# Reading an Interface Change by Change: A Minibinder for a YCII-Related Protein

The target is a YCII-related domain-containing protein from Actinomycetota.

Target sequence: MSSVIEYTMHVKPGQYEIVMEAYVDFADRFGESNPTEDLILVTGDPTAGVIRGIGVFTSGDEALDVVSAGMFVDFRDSVADLLAELPVRVDLDLVHVFVK

The first reference design, a 78-residue minibinder: MSIEEKIREIFGKYPNITIYEIEREGELVVVKLSDENGLADIQKAAKELEERYEDLGLVSLIEKKKTGEYVLYIEQNN

This is the structural model for those sequences.
């Protein structure tokens, strides 16, 4: 029943730090707005210019998919000129979590 | 030309893309579609749409559902 949303951005050269700072702020605001999100991991590869958010949700959020998409659209608009391609959000099954 | 007609014109150039539905949800246009070539044709079509029709908003999000289908979210500026 838990699901994962993986959001991937490729940033333009020189823009990694600006987009990462904005994305971390967005990720916090998104998590606070979506009570079904149990965990958010933000990862980055500054050499490749890739920023990724991995959110784990208690259950499918289909009833609110459009509302959550709107927040991602607003965020993408705010950094649009800094991205090398369109960001992609992938809906995945949560198969396993290990926390020590 | 309506935003729906613009979308169908641009994406219709790609024989491996099938549009199932185009709907409006508030200020967003939601496009449900498939692409037999993965995301490659969708990325190209989305960029062409933005470049050709500057009065449209951005294709701001591509979502891949567990079913393998895609959903595009487009902000309309007008």

Every structure and every verdict below comes from computation, not from a binding measurement.

## 1. V59T/S60I/I62A

With V59T/S60I/I62A in place, the target is predicted to be engaged about as well as by the reference, which is kept. All three positions lie on the binder's third strand. In the reference, V59 touches the target's L86, S60 hydrogen-bonds to D77, and I62 covers L86 while its backbone pairs with P87 and R89. In the new design T59 takes over the hydrogen bond to D77, I60 covers L86, and A62 keeps its contacts. The roles of 59 and 60 are in effect exchanged, which may be why little changes overall.

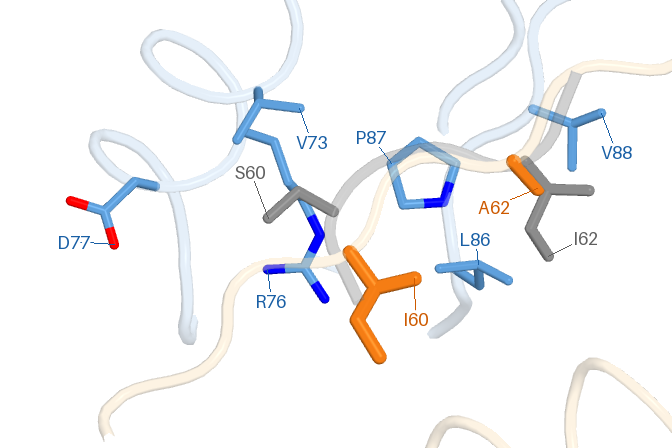
S60I and I62A near V73, R76, D77, L86, P87 and V88 of the target (old side chains gray, new ones orange, target residues blue). Each close-up shows one of several predicted models, with close polar atoms joined by dashes; the text goes by what most predictions agree on, which may be fewer bonds.

## 2. Q43M/A46P/K66L

Binding to the target under Q43M/A46P/K66L is predicted to be preserved, and the reference stays. Q43 and A46 sit on the second helix, where the Q43 side chain hydrogen-bonds to the backbone of the target's L86. K66, in a loop, forms a salt bridge with D93. Both polar links disappear. In return, M43 touches E85, L86 and V88, P46 rests against L86, and L66 still lies along D91, L92 and D93. The added nonpolar contact probably offsets the lost polar links.

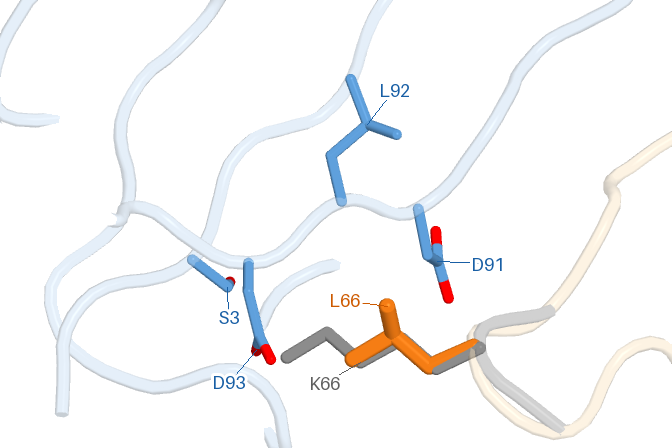
K66L beside S3, D91, L92 and D93 of the target.

## 3. L39I/E63F/Y73K

Should L39I/E63F/Y73K be made, recognition of the target is expected to deteriorate severely; the reference is unchanged. In the reference, L39 on the second helix meets the target's V88, E63 on the third strand forms a salt bridge with R89, and Y73 on the fourth strand covers A69. The model offers no trustworthy interface for the new design, so its contacts cannot be read. Losing the charge pairing with R89 may contribute, but three changes arrive together and none can be singled out.

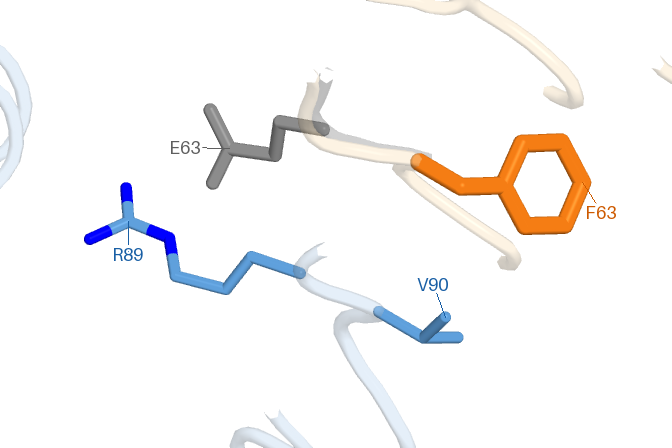
E63F, laid onto the earlier design's pose, near R89 and V90 of the target.

## 4. S60E

With S60E in place, the target is predicted to be engaged about as well as by the reference, which is retained. S60 hydrogen-bonds to the target's D77 and touches V73 and R76. E60 turns to R89 instead and forms a salt bridge there, while the whole pose shifts and L61 gives up Y7 and R89 for L86. Attraction between glutamate and arginine plausibly compensates for the lost bond to D77, itself an acidic residue.

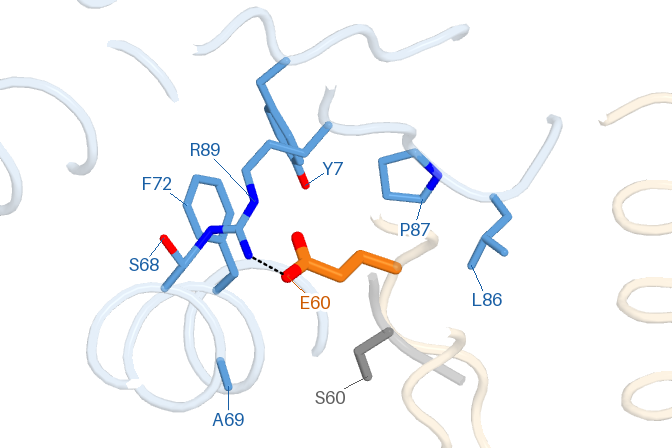
S60E with Y7, S68, A69, F72, L86, P87 and R89 of the target.

## 5. E63Y

Binding to the target under E63Y is predicted to be severely impaired, so the reference stands. E63 lies in the middle of the third strand, where its salt bridge with the target's R89 is its main contribution. No reliable interface is modelled with tyrosine, so the new contacts are unknown. Because this is a single change, the loss belongs to it alone. A likely reason is that a bulky aromatic ring is a poor substitute for a slimmer, charged chain facing R89.

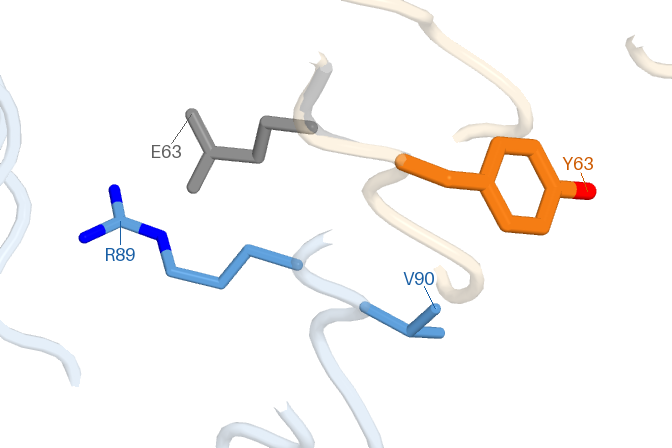
E63Y, laid onto the earlier design's pose, near R89 and V90 of the target.

## 6. Q43E/S60N/E63A

Should Q43E/S60N/E63A be made, recognition of the target is expected to deteriorate severely, and the reference does not move. The reference side chains at these positions hydrogen-bond to the backbone of the target's L86 (Q43), hydrogen-bond to D77 (S60) and form a salt bridge with R89 (E63). Again, no dependable interface is modelled. Alanine at 63 cannot pair with R89 at all, which may matter, but the three effects cannot be separated.

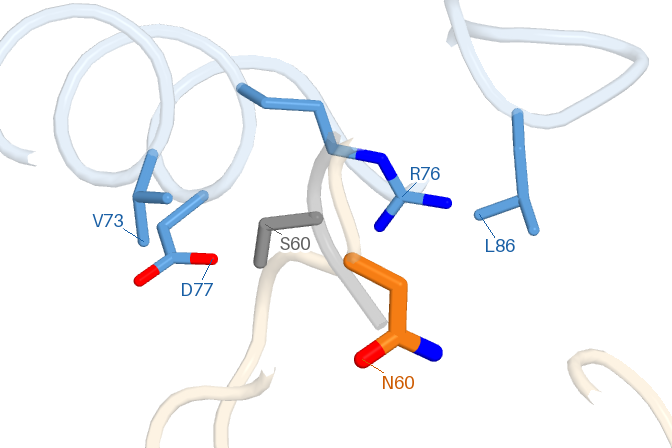
S60N, laid onto the earlier design's pose, near V73, R76, D77 and L86 of the target.

## 7. S60D

With S60D in place, the target is predicted to be engaged far worse than by the reference, which is kept. D60 gives up the hydrogen bond to the target's D77, forms a salt bridge with R89 and touches F72. The pose shifts: L28 leaves V73, L61 leaves Y7, and V59 trades L86 for V73. Aspartate makes the same salt bridge as the longer glutamate of S60E, so the contacts do not explain why the two designs fare so differently.

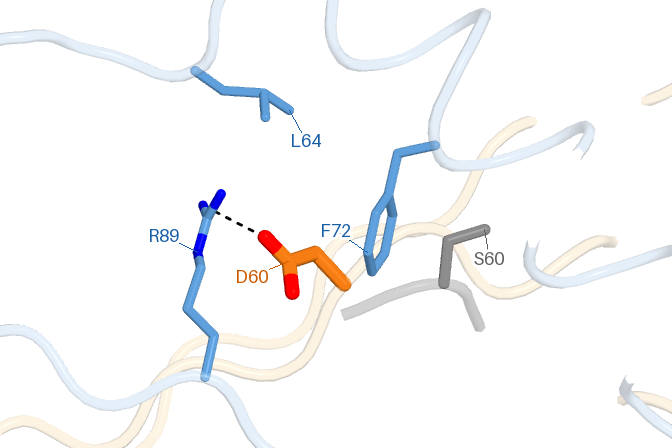
S60D near L64, F72 and R89 of the target, with the old binder laid onto the new pose.

## 8. E25M/V59W/K64W

Binding to the target under E25M/V59W/K64W is predicted to be severely impaired; the reference remains. E25, on the first strand, touches the target's V66, and V59 touches L86. K64 matters chiefly through its backbone, which pairs with R89 and D91, while also lying against V90. No believable interface is modelled for the new design. Two large tryptophans on one strand may simply not fit, though the combination hides each change's share.

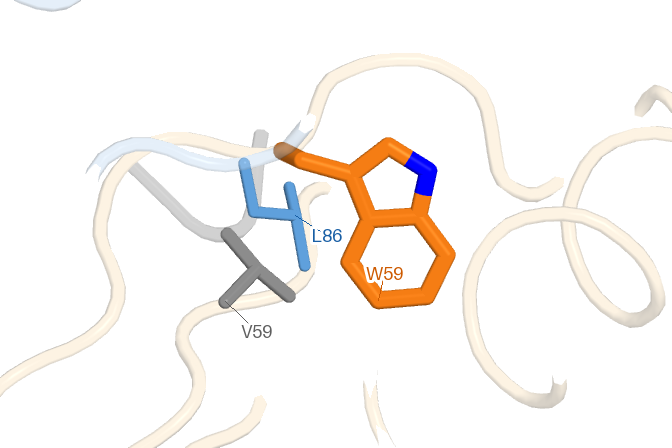
V59W beside L86 of the target.

## 9. A46L

Should A46L be made, recognition of the target is expected to continue essentially unaltered, and the reference stays in place. A46, on the second helix, only grazes the target's L86, whereas L46 covers it properly. Elsewhere V59 moves from L86 to V73 and D77, and both L28 and S60 let go of V73. The larger nonpolar side chain gains contact locally, but those losses probably cancel the benefit.

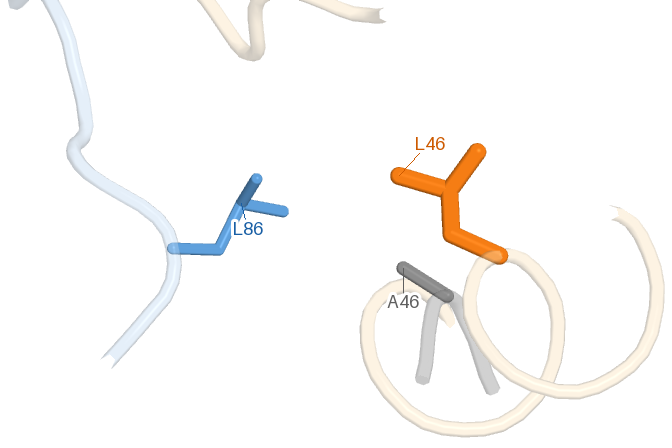
A46L beside L86 of the target.

## 10. L61I

With L61I in place, the target is predicted to be engaged better than by the reference, so this design becomes the new reference. L61, on the third strand, touches the target's Y7, A69, F72 and R89. I61 keeps F72 but exchanges the others for V73, R76 and P87. Around it, V59 moves from L86 to V73 and R76, and E75 is no longer crowded against the like-charged D77. Leucine and isoleucine are equally nonpolar and alike in size, so the contacts do not settle why the gain occurs.

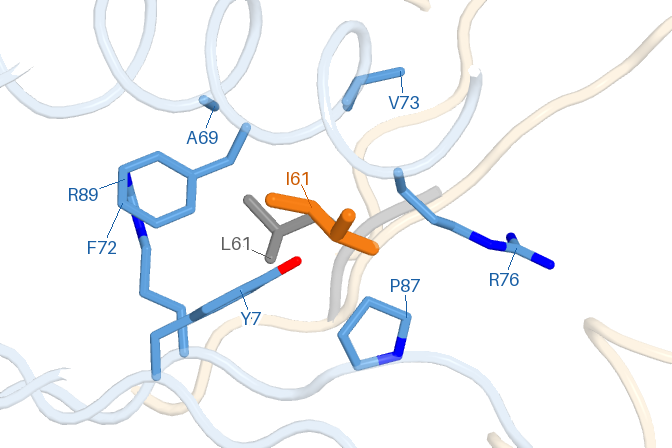
L61I among Y7, A69, F72, V73, R76, P87 and R89 of the target.

## 11. V59S/E63Q/E75K

Binding to the target under V59S/E63Q/E75K is predicted to be improved, and all three changes are carried into the reference. V59 had touched the target's V73, R76 and D77; the S59 side chain hydrogen-bonds to the backbone of V73 and D77. E63 had a salt bridge with R89; Q63 hydrogen-bonds to both R89 and D91. On the fourth strand, E75 had sat near the like-charged D74, and K75 forms a salt bridge with it. Turning that repulsion into attraction probably helps, though the gain belongs to the set.

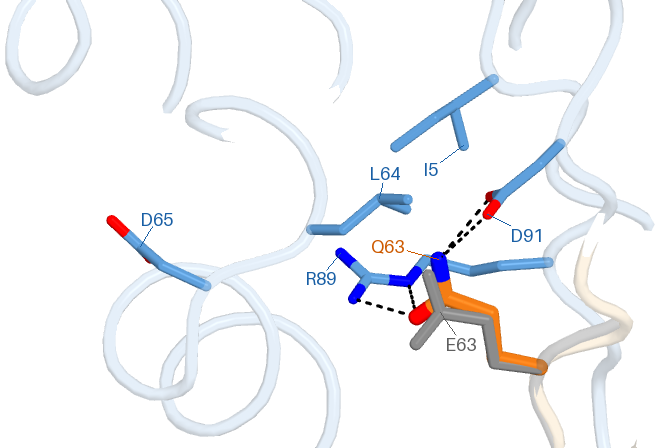
E63Q near I5, L64, D65, R89 and D91 of the target.

## 12. L28A/I62V/K75Y

Should L28A/I62V/K75Y be made, recognition of the target is expected to deteriorate severely; the reference is kept. L28, on the second strand, covers the target's V66, A69 and G70, while A28 retains only a faint touch on V66. V62 loses L86 and V88. Y75 gives up the salt bridge with D74, although it gains hydrogen bonds to the backbone of V66 and G70. Shrinking two nonpolar side chains probably costs buried contact, but no single change can be blamed.

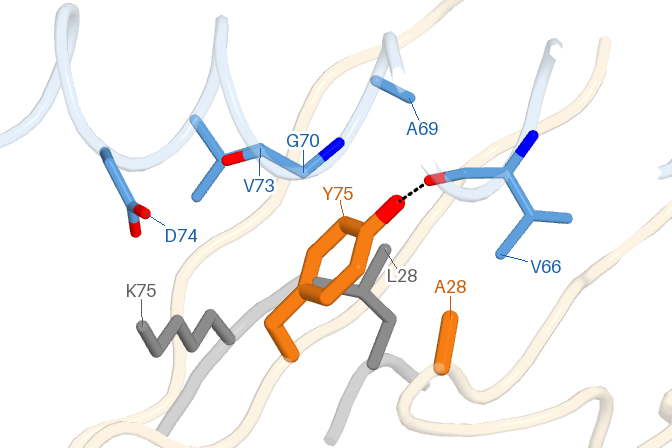
L28A and K75Y near V66, A69, G70, V73 and D74 of the target.

## 13. S60I/I62A/K75R

With S60I/I62A/K75R in place, the target is predicted to be engaged about as well as by the reference, which is not replaced. S60 now makes only light contact, and I60 settles on the target's L86. A62 keeps L86, V88 and its backbone pairing with P87 and R89. R75 holds the salt bridge with D74 and adds one with D77, but L28 moves off V66, A69 and G70 onto V73. Keeping a positive charge at 75 may help this design hold level.

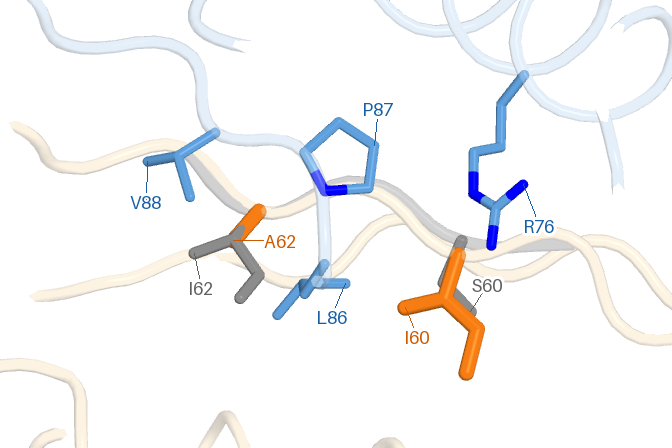
S60I and I62A near R76, L86, P87 and V88 of the target.

## 14. A46Q/E50A/Y73F

Binding to the target under A46Q/E50A/Y73F is predicted to be severely impaired, and the reference stands. On the second helix, Q46 has less contact with the target's L86 than A46 did, and A50 loses the salt bridge E50 made with R76. Nearby, Q43 lets go of E85 and L86. On the fourth strand, F73 keeps A69 and adds V66. The missing charge pair with R76 is a plausible cause, but the changes were not tested apart.

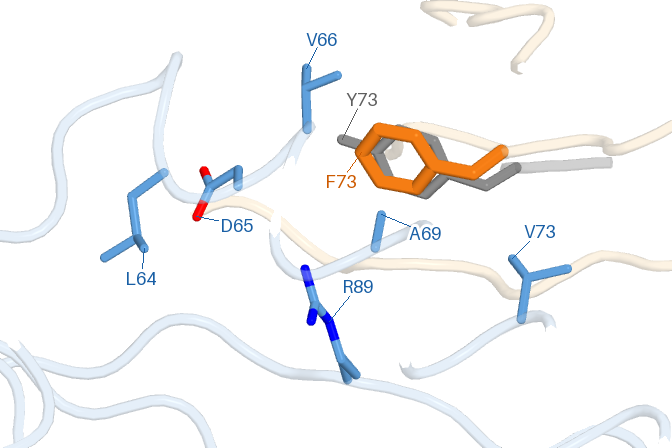
Y73F near L64, D65, V66, A69, V73 and R89 of the target.

## 15. I22V/I61Q/I62L

Should I22V/I61Q/I62L be made, recognition of the target is expected to improve, and this design becomes the reference. Residue 22, on the first strand, has no steady contact with the target before or after. Q61 keeps F72, V73 and R89 but leaves R76. L62 still covers L86 and V88, with its backbone paired to R89 but no longer to P87. K66 gains a hydrogen bond to S3, while L28 loses V66 and A69. A polar side chain at 61 may suit a spot shared by nonpolar residues and an arginine, but the credit is joint.

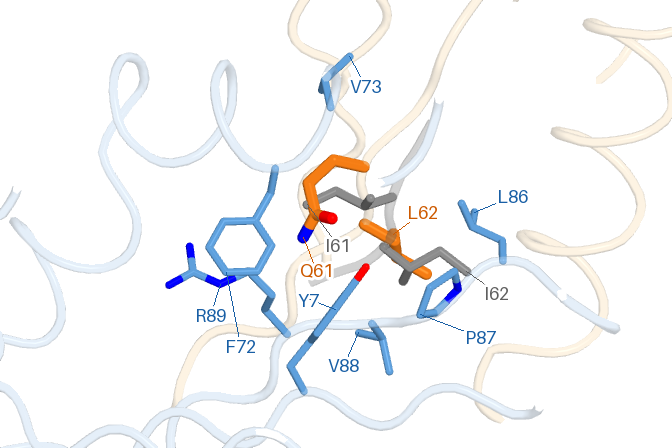
I61Q and I62L near Y7, F72, V73, L86, P87, V88 and R89 of the target.

## 16. E23K/Q61M/K75R

With E23K/Q61M/K75R in place, the target is predicted to be engaged worse than by the reference, which is kept. Residue 23 has no steady contact with the target in either form, and R75 preserves the salt bridge with D74. M61 keeps F72, V73 and R89 and adds A69. Meanwhile Q63 trades L64 for hydrogen bonds to R89 and D91, and K66 loses S3. Methionine's lack of polarity beside R89 may count against it, but the contacts give no firm answer.

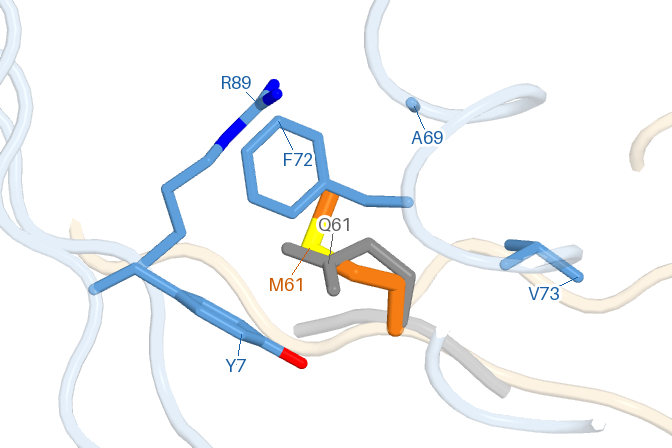
Q61M near Y7, A69, F72, V73 and R89 of the target.

## 17. A46W/Q63W/K64D

Binding to the target under A46W/Q63W/K64D is predicted to be severely impaired, so the reference is unchanged. A46 grazes the target's L86, the Q63 side chain hydrogen-bonds to the backbone of L64, and K64 pairs through its backbone with R89 and D91. The model gives no interface worth interpreting for the new design. A bulky ring at 63 is a likely problem, in line with E63Y, but the other two changes may share the blame.

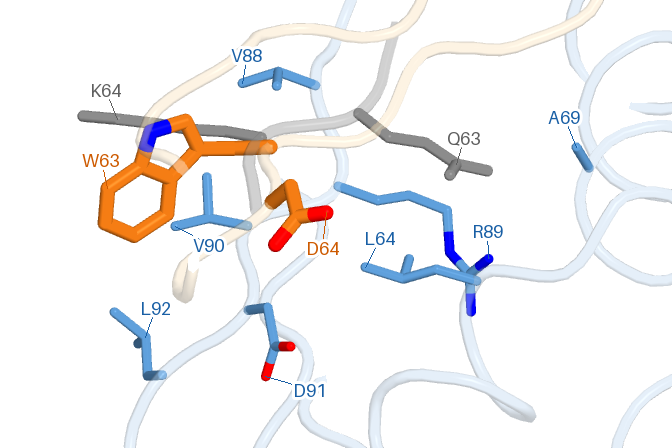
Q63W and K64D, laid onto the earlier design's pose, near L64, A69, V88, R89, V90, D91 and L92 of the target.

## The final design

The best design overall is the one from trial 15, predicted to be far better than the starting point. It carries I22V, V59S, L61Q, I62L, E63Q and E75K.

Final sequence: MSIEEKIREIFGKYPNITIYEVEREGELVVVKLSDENGLADIQKAAKELEERYEDLGLSSQLQKKKTGEYVLYIKQNN

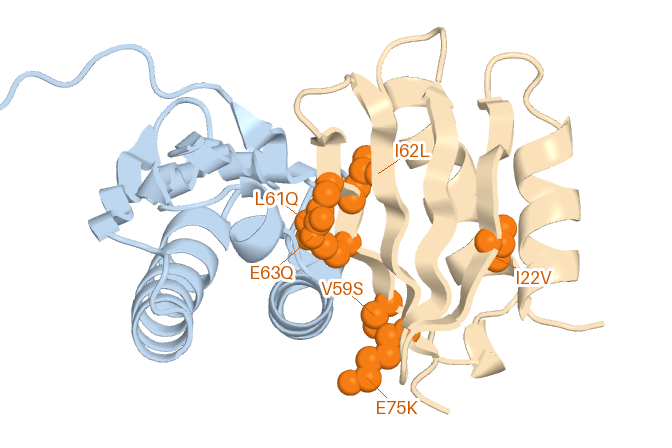
The whole final complex, with the target in pale blue, the binder in pale orange and the side chains that differ from the start as orange spheres.

## What this target wants from a binder

The predictions favor a third strand that pairs, backbone to backbone, with the target's R89 and D91 and carries side chains suited to each neighbor. Position 63 matters most clearly: it favors a polar chain, glutamate or glutamine, and tyrosine alone is enough to ruin the prediction. Phenylalanine, tryptophan and alanine there also appear only in failed sets. Position 61 accepts isoleucine over leucine, and glutamine arrived with a further gain; methionine came with a loss.

Position 59 seems to suit a small side chain that can hydrogen-bond near D77, with serine part of a gain and threonine part of a neutral set. Position 60 tolerates serine, glutamate and, in company, isoleucine, but aspartate alone is strongly disfavored. Position 62 appears to want a nonpolar side chain over L86 and V88; even alanine was tolerated in two sets.

At the edges, charge is the guide. A positive side chain at 75 faces D74, where lysine looks the safer choice, since arginine came with no gain. Glutamate at 50 answers R76, and lysine at 66 answers D93, though a set without that lysine held level. On the helix, enlarging position 46 to leucine brings no predicted benefit.

What to avoid, on these predictions, is aromatic bulk at 63, aspartate at 60 and acidic groups facing D74 and D77. Lessons drawn from combined changes remain tentative until each change is tried alone.